A nanobody against a Streptomyces PqqD family protein

The surface we are looking at belongs to a PqqD family protein from Streptomyces. The patch covered by our nanobody was mostly helical, with a short loop alongside, and it mixed acidic side chains with aliphatic and aromatic ones. Every structure and binding effect here was inferred by computation, and none was measured.

The target sequence: MPHRIAADVVWMSDDGEVRLYDPASGEFQTLNSTATELWLLIAEGRDTEDIAAELGRRYGAEDPGQLDEITRDVTEFLTRLTRQGLLTTDEQEPPGADGGGRPPHGAQAVADV

The starting nanobody: EVQLVESGGGLVQPGGSLRLSCAASGFTSFLHAMSWVRQAPGKGLEWVATISPLGLFTDYVDSVKGRFTISRDNAKKSLYLQMNSLRAEDTAVYYCAKRSGFSPSFESRGQGTLVTVSS

Computed backbone of the complex, before any changes:
Amino acid sequence: MPHRIAADVVWMSDDGEVRLYDPASGEFQTLNSTATELWLLIAEGRDTEDIAAELGRRYGAEDPGQLDEITRDVTEFLTRLTRQGLLTTDEQEPPGADGGGRPPHGAQAVADV
Amino acid sequence: EVQLVESGGGLVQPGGSLRLSCAASGFTSFLHAMSWVRQAPGKGLEWVATISPLGLFTDYVDSVKGRFTISRDNAKKSLYLQMNSLRAEDTAVYYCAKRSGFSPSFESRGQGTLVTVSS
Repeated sequence: MPHRIAADVVWMSDDGEVRLYDPASGEFQTLNSTATELWLLIAEGRDTEDIAAELGRRYGAEDPGQLDEITRDVTEFLTRLTRQGLLTTDEQEPPGADGGGRPPHGAQAVADV
Repeated sequence: EVQLVESGGGLVQPGGSLRLSCAASGFTSFLHAMSWVRQAPGKGLEWVATISPLGLFTDYVDSVKGRFTISRDNAKKSLYLQMNSLRAEDTAVYYCAKRSGFSPSFESRGQGTLVTVSS
């Protein structure tokens, strides 16, 4: 199931960094270099498995265990972005059946580098 | 074979800052969770911080939260620790290490870099 950038998110890519505006918080956010790569692969329409495989290839994953670690890292990050309302799925629904695009109380993510 | 080289240590006054670097060289995959650990004189290893393989998640020992920031650059196979508001109790040899399971002994680490915080 591919994730898509939510329609109300404004973002730009400049010199290896993605800057985005989070409509739920009203704050700007700069993605680190790896998160930028991941965001751009989402923008290309790649699904989670393809994203993890591509990042593994770029950074030299040597065995299935490393690819599994990468896949977990990607999957959790995509889940957090979807919970924040920055991504949607093809079902046009926010994650977690909550709707709304905001994280639950006490679910503060450390989203910077 | 993994070759990790720590650098950036030195003598600083309390309240000062240092940035530690760890470079992986050779033909080594860098795509693992990586940690900084430290060893104060006459003491055992203490875990300081960990960063996930892609750098998307970090965690810190409580005593350094808000003062230290772990980061990585996977294209350069490098790991960093920005240390601010340094205290005398931060004095230690700092090592970067590839995390292997939950063992306190880390599988691959360098020779370390000494940080001394003293007036």

Numbering runs sequentially along each chain, without an antibody scheme. At the start, the binder's CDR1 loop hydrogen-bonded to target Q66 through S29 and H32, while its L31 lay against target Y59, A61 and I70. In CDR2, binder S52, P53, L54 and L56 gathered around target D73, and binder F57 covered target E76, F77 and R80. Framework residue N74 rested on target Y59. This design was our first running best, and each candidate was built on the running best of the moment.

1. Regarding the target, the A33P variant was predicted to be about as good a binder as the running best. This CDR1 alanine only grazed target E69, and proline did the same, although the binder shifted its placement. Proline restricts the backbone and removes its amide hydrogen, apparently at little net cost here. The substitution was not kept.

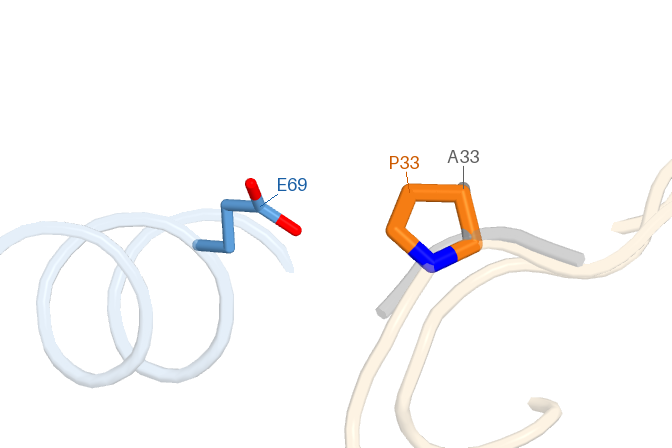
A33P is shown beside target E69, with the old side chain in gray, the new one in orange and target residues in blue. The close-ups each come from a single predicted structure, whose polar contacts are dashed; the text counts only contacts that most of the models share.

2. S52R+L56N weakened predicted binding to the target. In CDR2, S52 had hydrogen-bonded to target D73, and L56 had lain against target A35, D73 and F77. The variant could not be placed reliably, so its contacts were unknown. A polar amide may have suited leucine's largely nonpolar surroundings poorly, but this candidate alone could not separate the substitutions. Both were dropped.

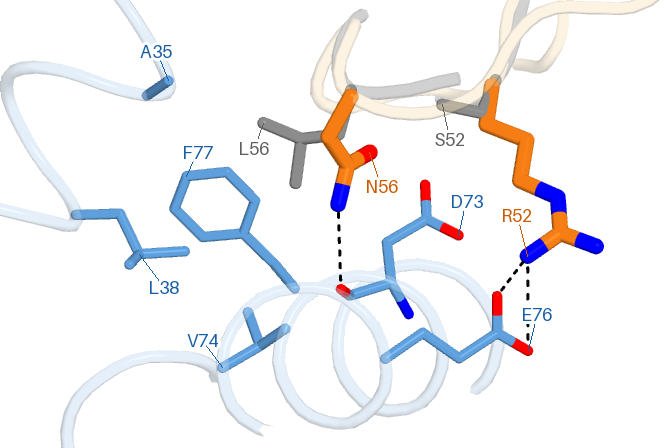
S52R+L56N is shown with target A35, L38, D73, E76 and F77.

3. The L56I mutant was expected to bind the target much as the running best did. Isoleucine stayed against target D73 and F77, traded A35 for E76, and made a backbone hydrogen bond to R80. As the binder shifted, its CDR1 gained contacts with target Y59, G60 and Q66, while its F57 left target F77. Gains and losses may have cancelled, and L56 stayed.

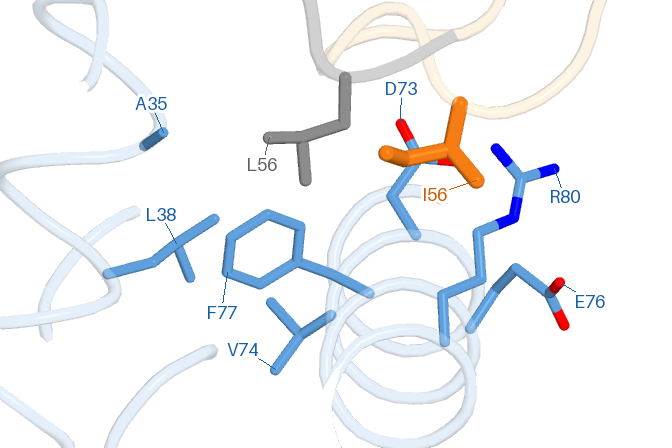
L56I is shown among target A35, D73, E76, F77 and R80.

4. Per the model, binding after S52N+F57D moved downward relative to the running best. The serine had bonded to target D73, and the phenylalanine had covered target E76, F77 and R80. No dependable arrangement emerged for their replacements. Aspartate would put negative charge near target D73 and E76, a plausible liability, though its effect was not isolated. Neither substitution was retained.

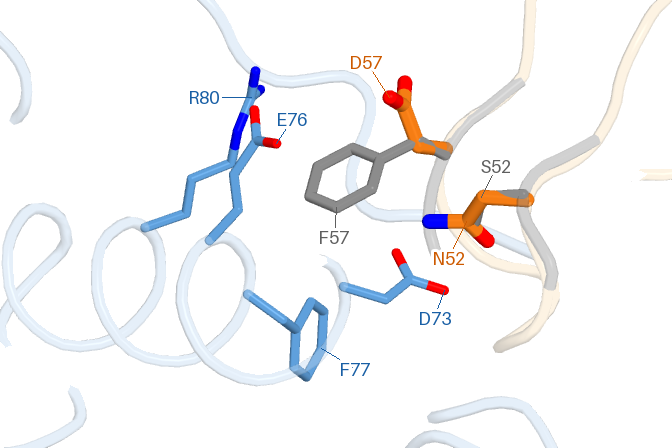
S52N+F57D is laid onto the earlier design's pose, beside target D73, E76, F77 and R80.

5. The computed binding call for S29T against the target was essentially no change. In CDR1, the serine's hydrogen bond to target Q66 gave way to threonine resting on E62 in the target's loop. The binder shifted, and its T28 also touched and hydrogen-bonded to E62. This looked like an even exchange of polar contacts, and S29 remained.

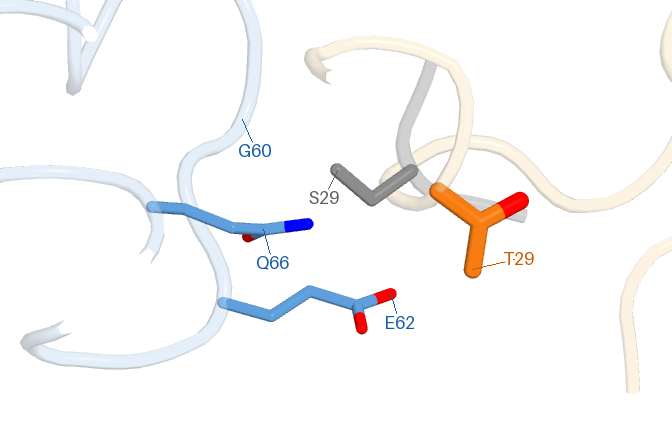
S29T is shown near target G60, E62 and Q66.

6. The L54N variant showed poorer predicted binding. This CDR2 leucine had nestled against target T34 and D73, with its backbone hydrogen-bonded to D73. The asparagine variant had no trustworthy placement. Since the side chains are similar in size, the loss of hydrophobic character was a reasonable suspect. Leucine was kept.

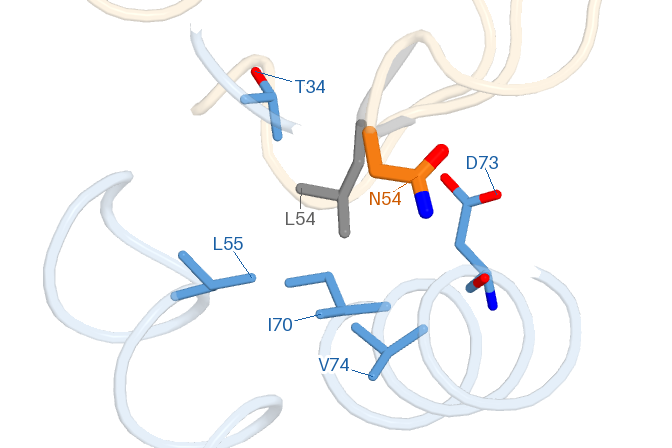
L54N is overlaid on the earlier design's pose, with target T34, L55, I70, D73 and V74.

7. The S29N+L31M variant was modelled as about as good a binder as the running best. Asparagine kept the hydrogen bond to target Q66, added one to the backbone of G60, and touched G60 and A61. Methionine, nonpolar like leucine, held on to target Y59, A61 and I70 and added a backbone bond to Q66. Binder L54 also reached target L55. The contacts did not explain why these additions brought no benefit, and the starting design stood.

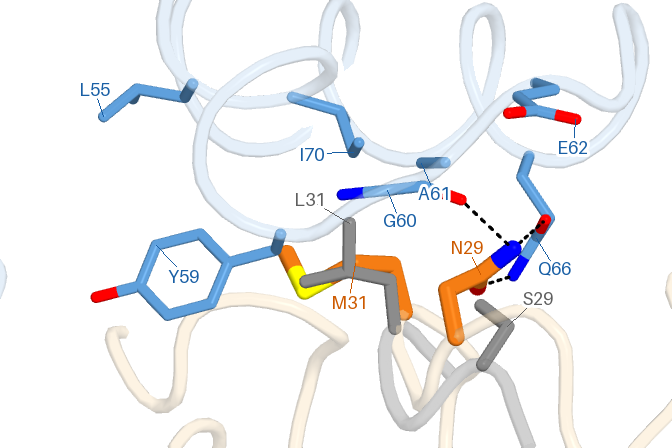
S29N+L31M is shown with target Y59, G60, A61, Q66 and I70.

8. S52R strengthened predicted binding to the target. Where serine had offered a hydrogen bond to target D73, arginine lay against that residue and formed salt bridges with both D73 and E76. Binder T28 also settled against target E62. The acids D73 and E76 sit about a helical turn apart, which probably suited a long, positively charged side chain. This candidate became the running best, and it pointed to L56N as the liability in candidate 2.

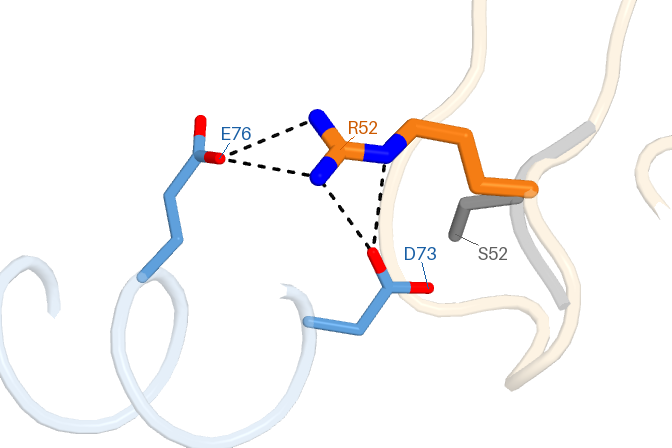
S52R is shown beside target D73 and E76.

9. The R52Y mutant was expected to bind the target less avidly than the running best. It gave up arginine's salt bridges to target D73 and E76, and its position on the target was uncertain. Tyrosine can donate a hydrogen bond but carries no positive charge, which may be why it fell short. R52 stayed.

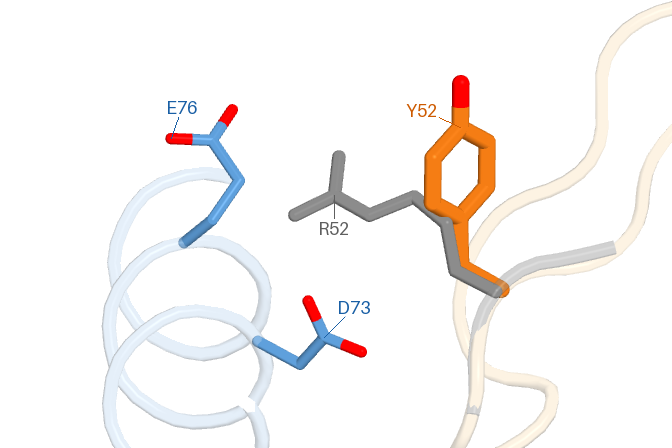
R52Y is shown with target D73 and E76.

10. Per the model, binding after L54H+F57H moved sharply downward. In the running best, L54 had contacted target T34, L55 and D73, while F57 spanned target D73, E76, F77 and R80. The histidine variant yielded no convincing complex. More polar rings may have served this packing poorly, but the loss could not be divided between the positions. Both substitutions were discarded.

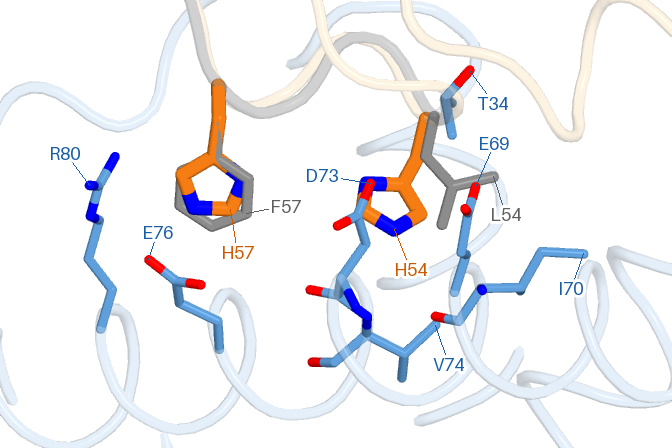
L54H+F57H is laid onto the earlier design's pose, near target T34, I70, D73, E76 and R80.

11. The computed binding call for P53V was a gain. This CDR2 proline had only brushed target E69 and D73. Valine fitted against E69, I70 and D73 and made a backbone hydrogen bond to D73. In CDR1, L31 gained contact with target Q66, and H32 hydrogen-bonded to target E69. Valine supplies both a branched nonpolar side chain and the backbone amide hydrogen that proline lacks, and either could have helped. V53 joined R52 in the running best.

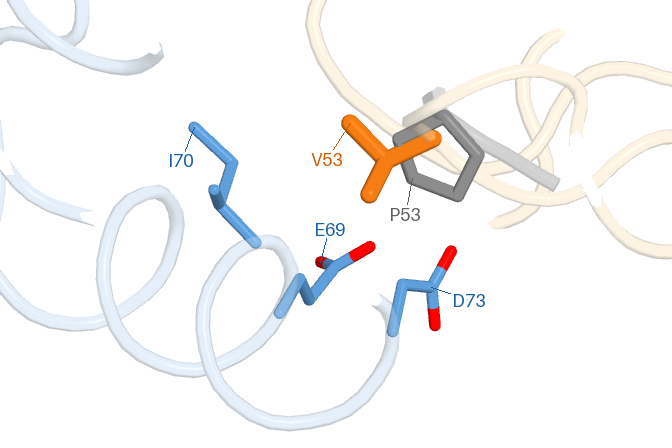
P53V is shown with target E69, I70 and D73.

12. The L54W variant showed far poorer predicted binding. Leucine had by now been tucked among target L55, Y59, I70 and D73, with backbone hydrogen bonds to T34 and D73. With tryptophan, no reliable fit was found. Its large ring system probably exceeded the room available, suggesting that size mattered here as well as hydrophobicity. L54 was retained.

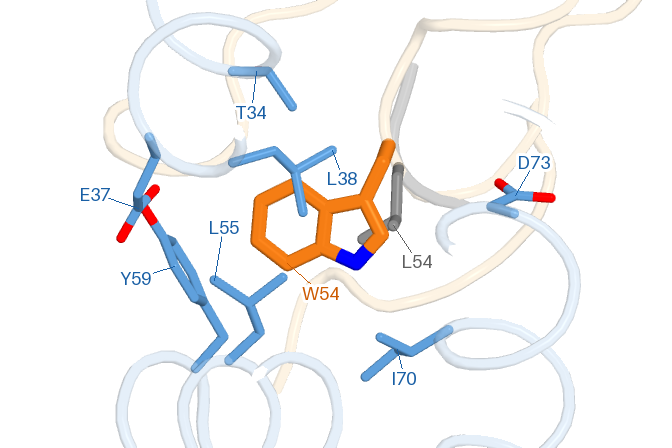
L54W is shown among target T34, L38, L55, Y59, I70 and D73.

13. Regarding the target, the F57L variant was predicted to be a worse binder than the running best. Leucine still touched target D73, E76 and R80 but no longer reached F77. Binder V53 also lost its packing against target D73, binder L54 its backbone bond to D73, and binder H32 its bond to target E69. Candidate 3 had tolerated losing this position's contact with F77, so the wider loosening may have mattered more. F57 stayed.

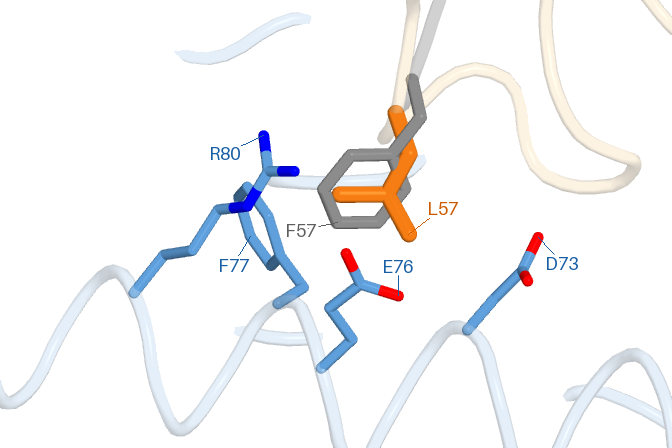
F57L is shown beside target D73, E76, F77 and R80.

14. T28R+R52E greatly weakened modelled binding to the target. T28, in CDR1, had only skimmed target E62, whereas R52 had paired with target D73 and E76. The new contacts could not be established. Repulsion between glutamate and those acids seemed the likeliest explanation, although T28R might have contributed. Neither substitution was carried forward.

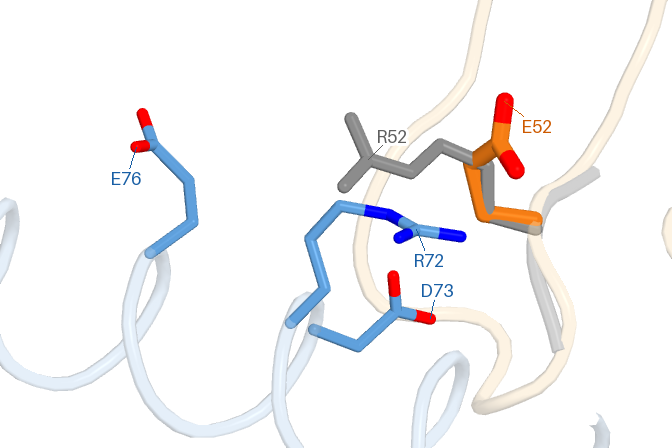
R52E is shown with target R72, D73 and E76.

15. The R52L mutant was expected to bind the target far less avidly than the running best. Leucine still leaned on target D73, but the salt bridges to D73 and E76 disappeared, as did the hydrogen bond from binder H32 to target E69. Together with the tyrosine result, this suggested that filling the space could not replace the positive charge. Arginine remained.

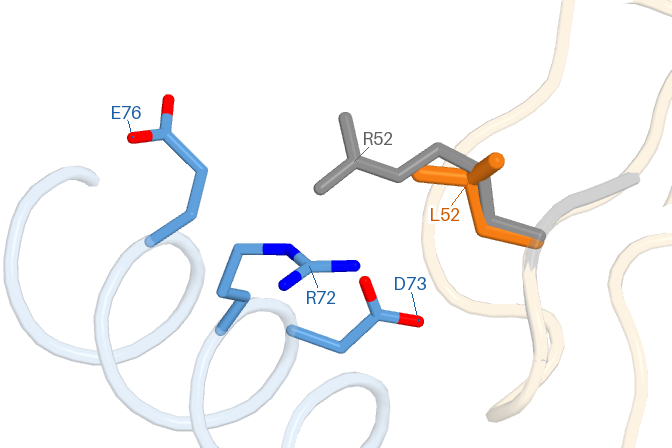
R52L is shown near target R72, D73 and E76.

16. Per the model, binding after V53T moved downward relative to the running best. Threonine has nearly valine's shape, with a hydroxyl replacing a methyl group. It hydrogen-bonded to target E69 but gave up valine's packing against E69, I70 and D73 and the backbone bond to D73. Binder H32 lost its own bond to E69. The new polar contact apparently did not repay those losses, and V53 was kept.

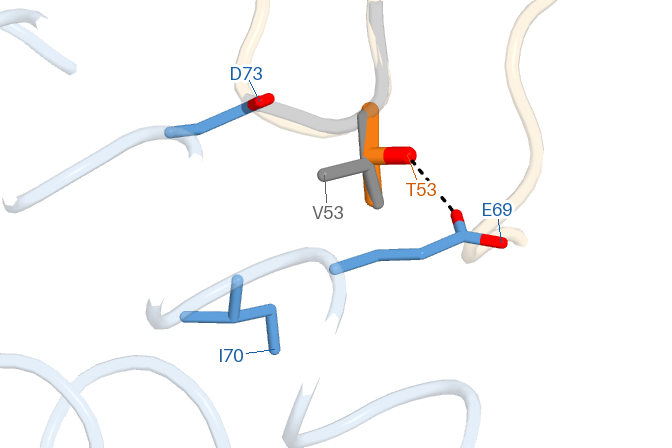
V53T is shown beside target E69, I70 and D73.

17. The computed binding call for S29D+L56F was a gain. In CDR1, aspartate made only glancing contact with target Q66, as serine had. In CDR2, phenylalanine preserved leucine's contacts with target T34, A35 and F77, extended to L38, and added a backbone hydrogen bond to R80. The larger ring may have covered this nonpolar patch more fully, but neither substitution was tested alone, so the credit belonged to the pair. Both were kept.

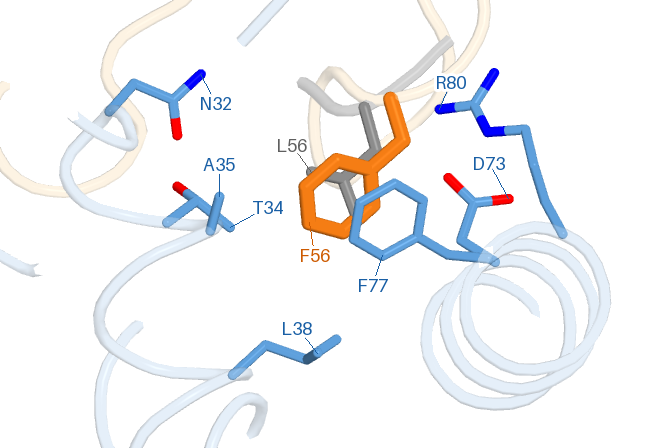
L56F is shown among target T34, A35, L38, F77 and R80.

The best design overall was therefore S29D+S52R+P53V+L56F. It was predicted to bind far better than the starting nanobody, with moderate confidence in the modelled interface.

Its sequence: EVQLVESGGGLVQPGGSLRLSCAASGFTDFLHAMSWVRQAPGKGLEWVATIRVLGFFTDYVDSVKGRFTISRDNAKKSLYLQMNSLRAEDTAVYYCAKRSGFSPSFESRGQGTLVTVSS

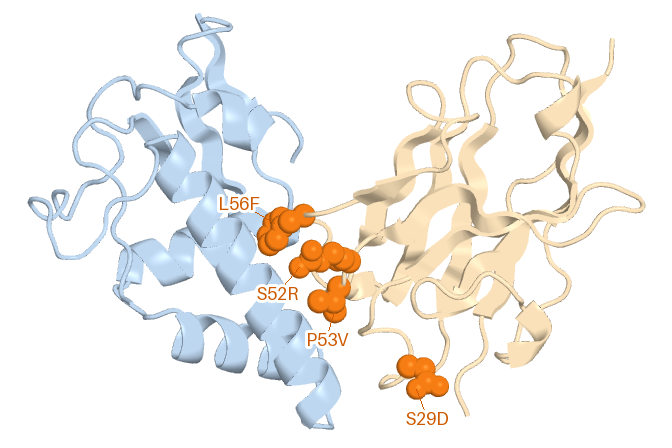
The whole final complex is shown with the target in pale blue, the binder in pale orange and the side chains that differ from the start as orange spheres.

So what did this target want from a binder? The predictions favored an interface carried by CDR2 around target D73. They favored arginine at binder position 52, pairing with target D73 and E76, followed by nonpolar side chains of suitable size: valine at 53 against target E69 and I70, leucine at 54 among target T34, Y59 and I70, and phenylalanine at 57 across target E76, F77 and R80. Position 56 accepted leucine or isoleucine, and phenylalanine there was favored in company with D29. In CDR1, L31 supplied nonpolar contact with target Y59, A61 and I70, H32 bonded to target E69, and position 29 tolerated several small polar residues.

The predictions argued against giving up the positive charge at 52, introducing polar side chains at 53, 54 or 56, enlarging 54 to tryptophan, or trimming 57 to leucine. Extra contacts with the target's loop from G60 to E62 were not enough by themselves. What they favored was a positive charge facing the acidic helix, with closely fitting hydrophobic side chains beside it.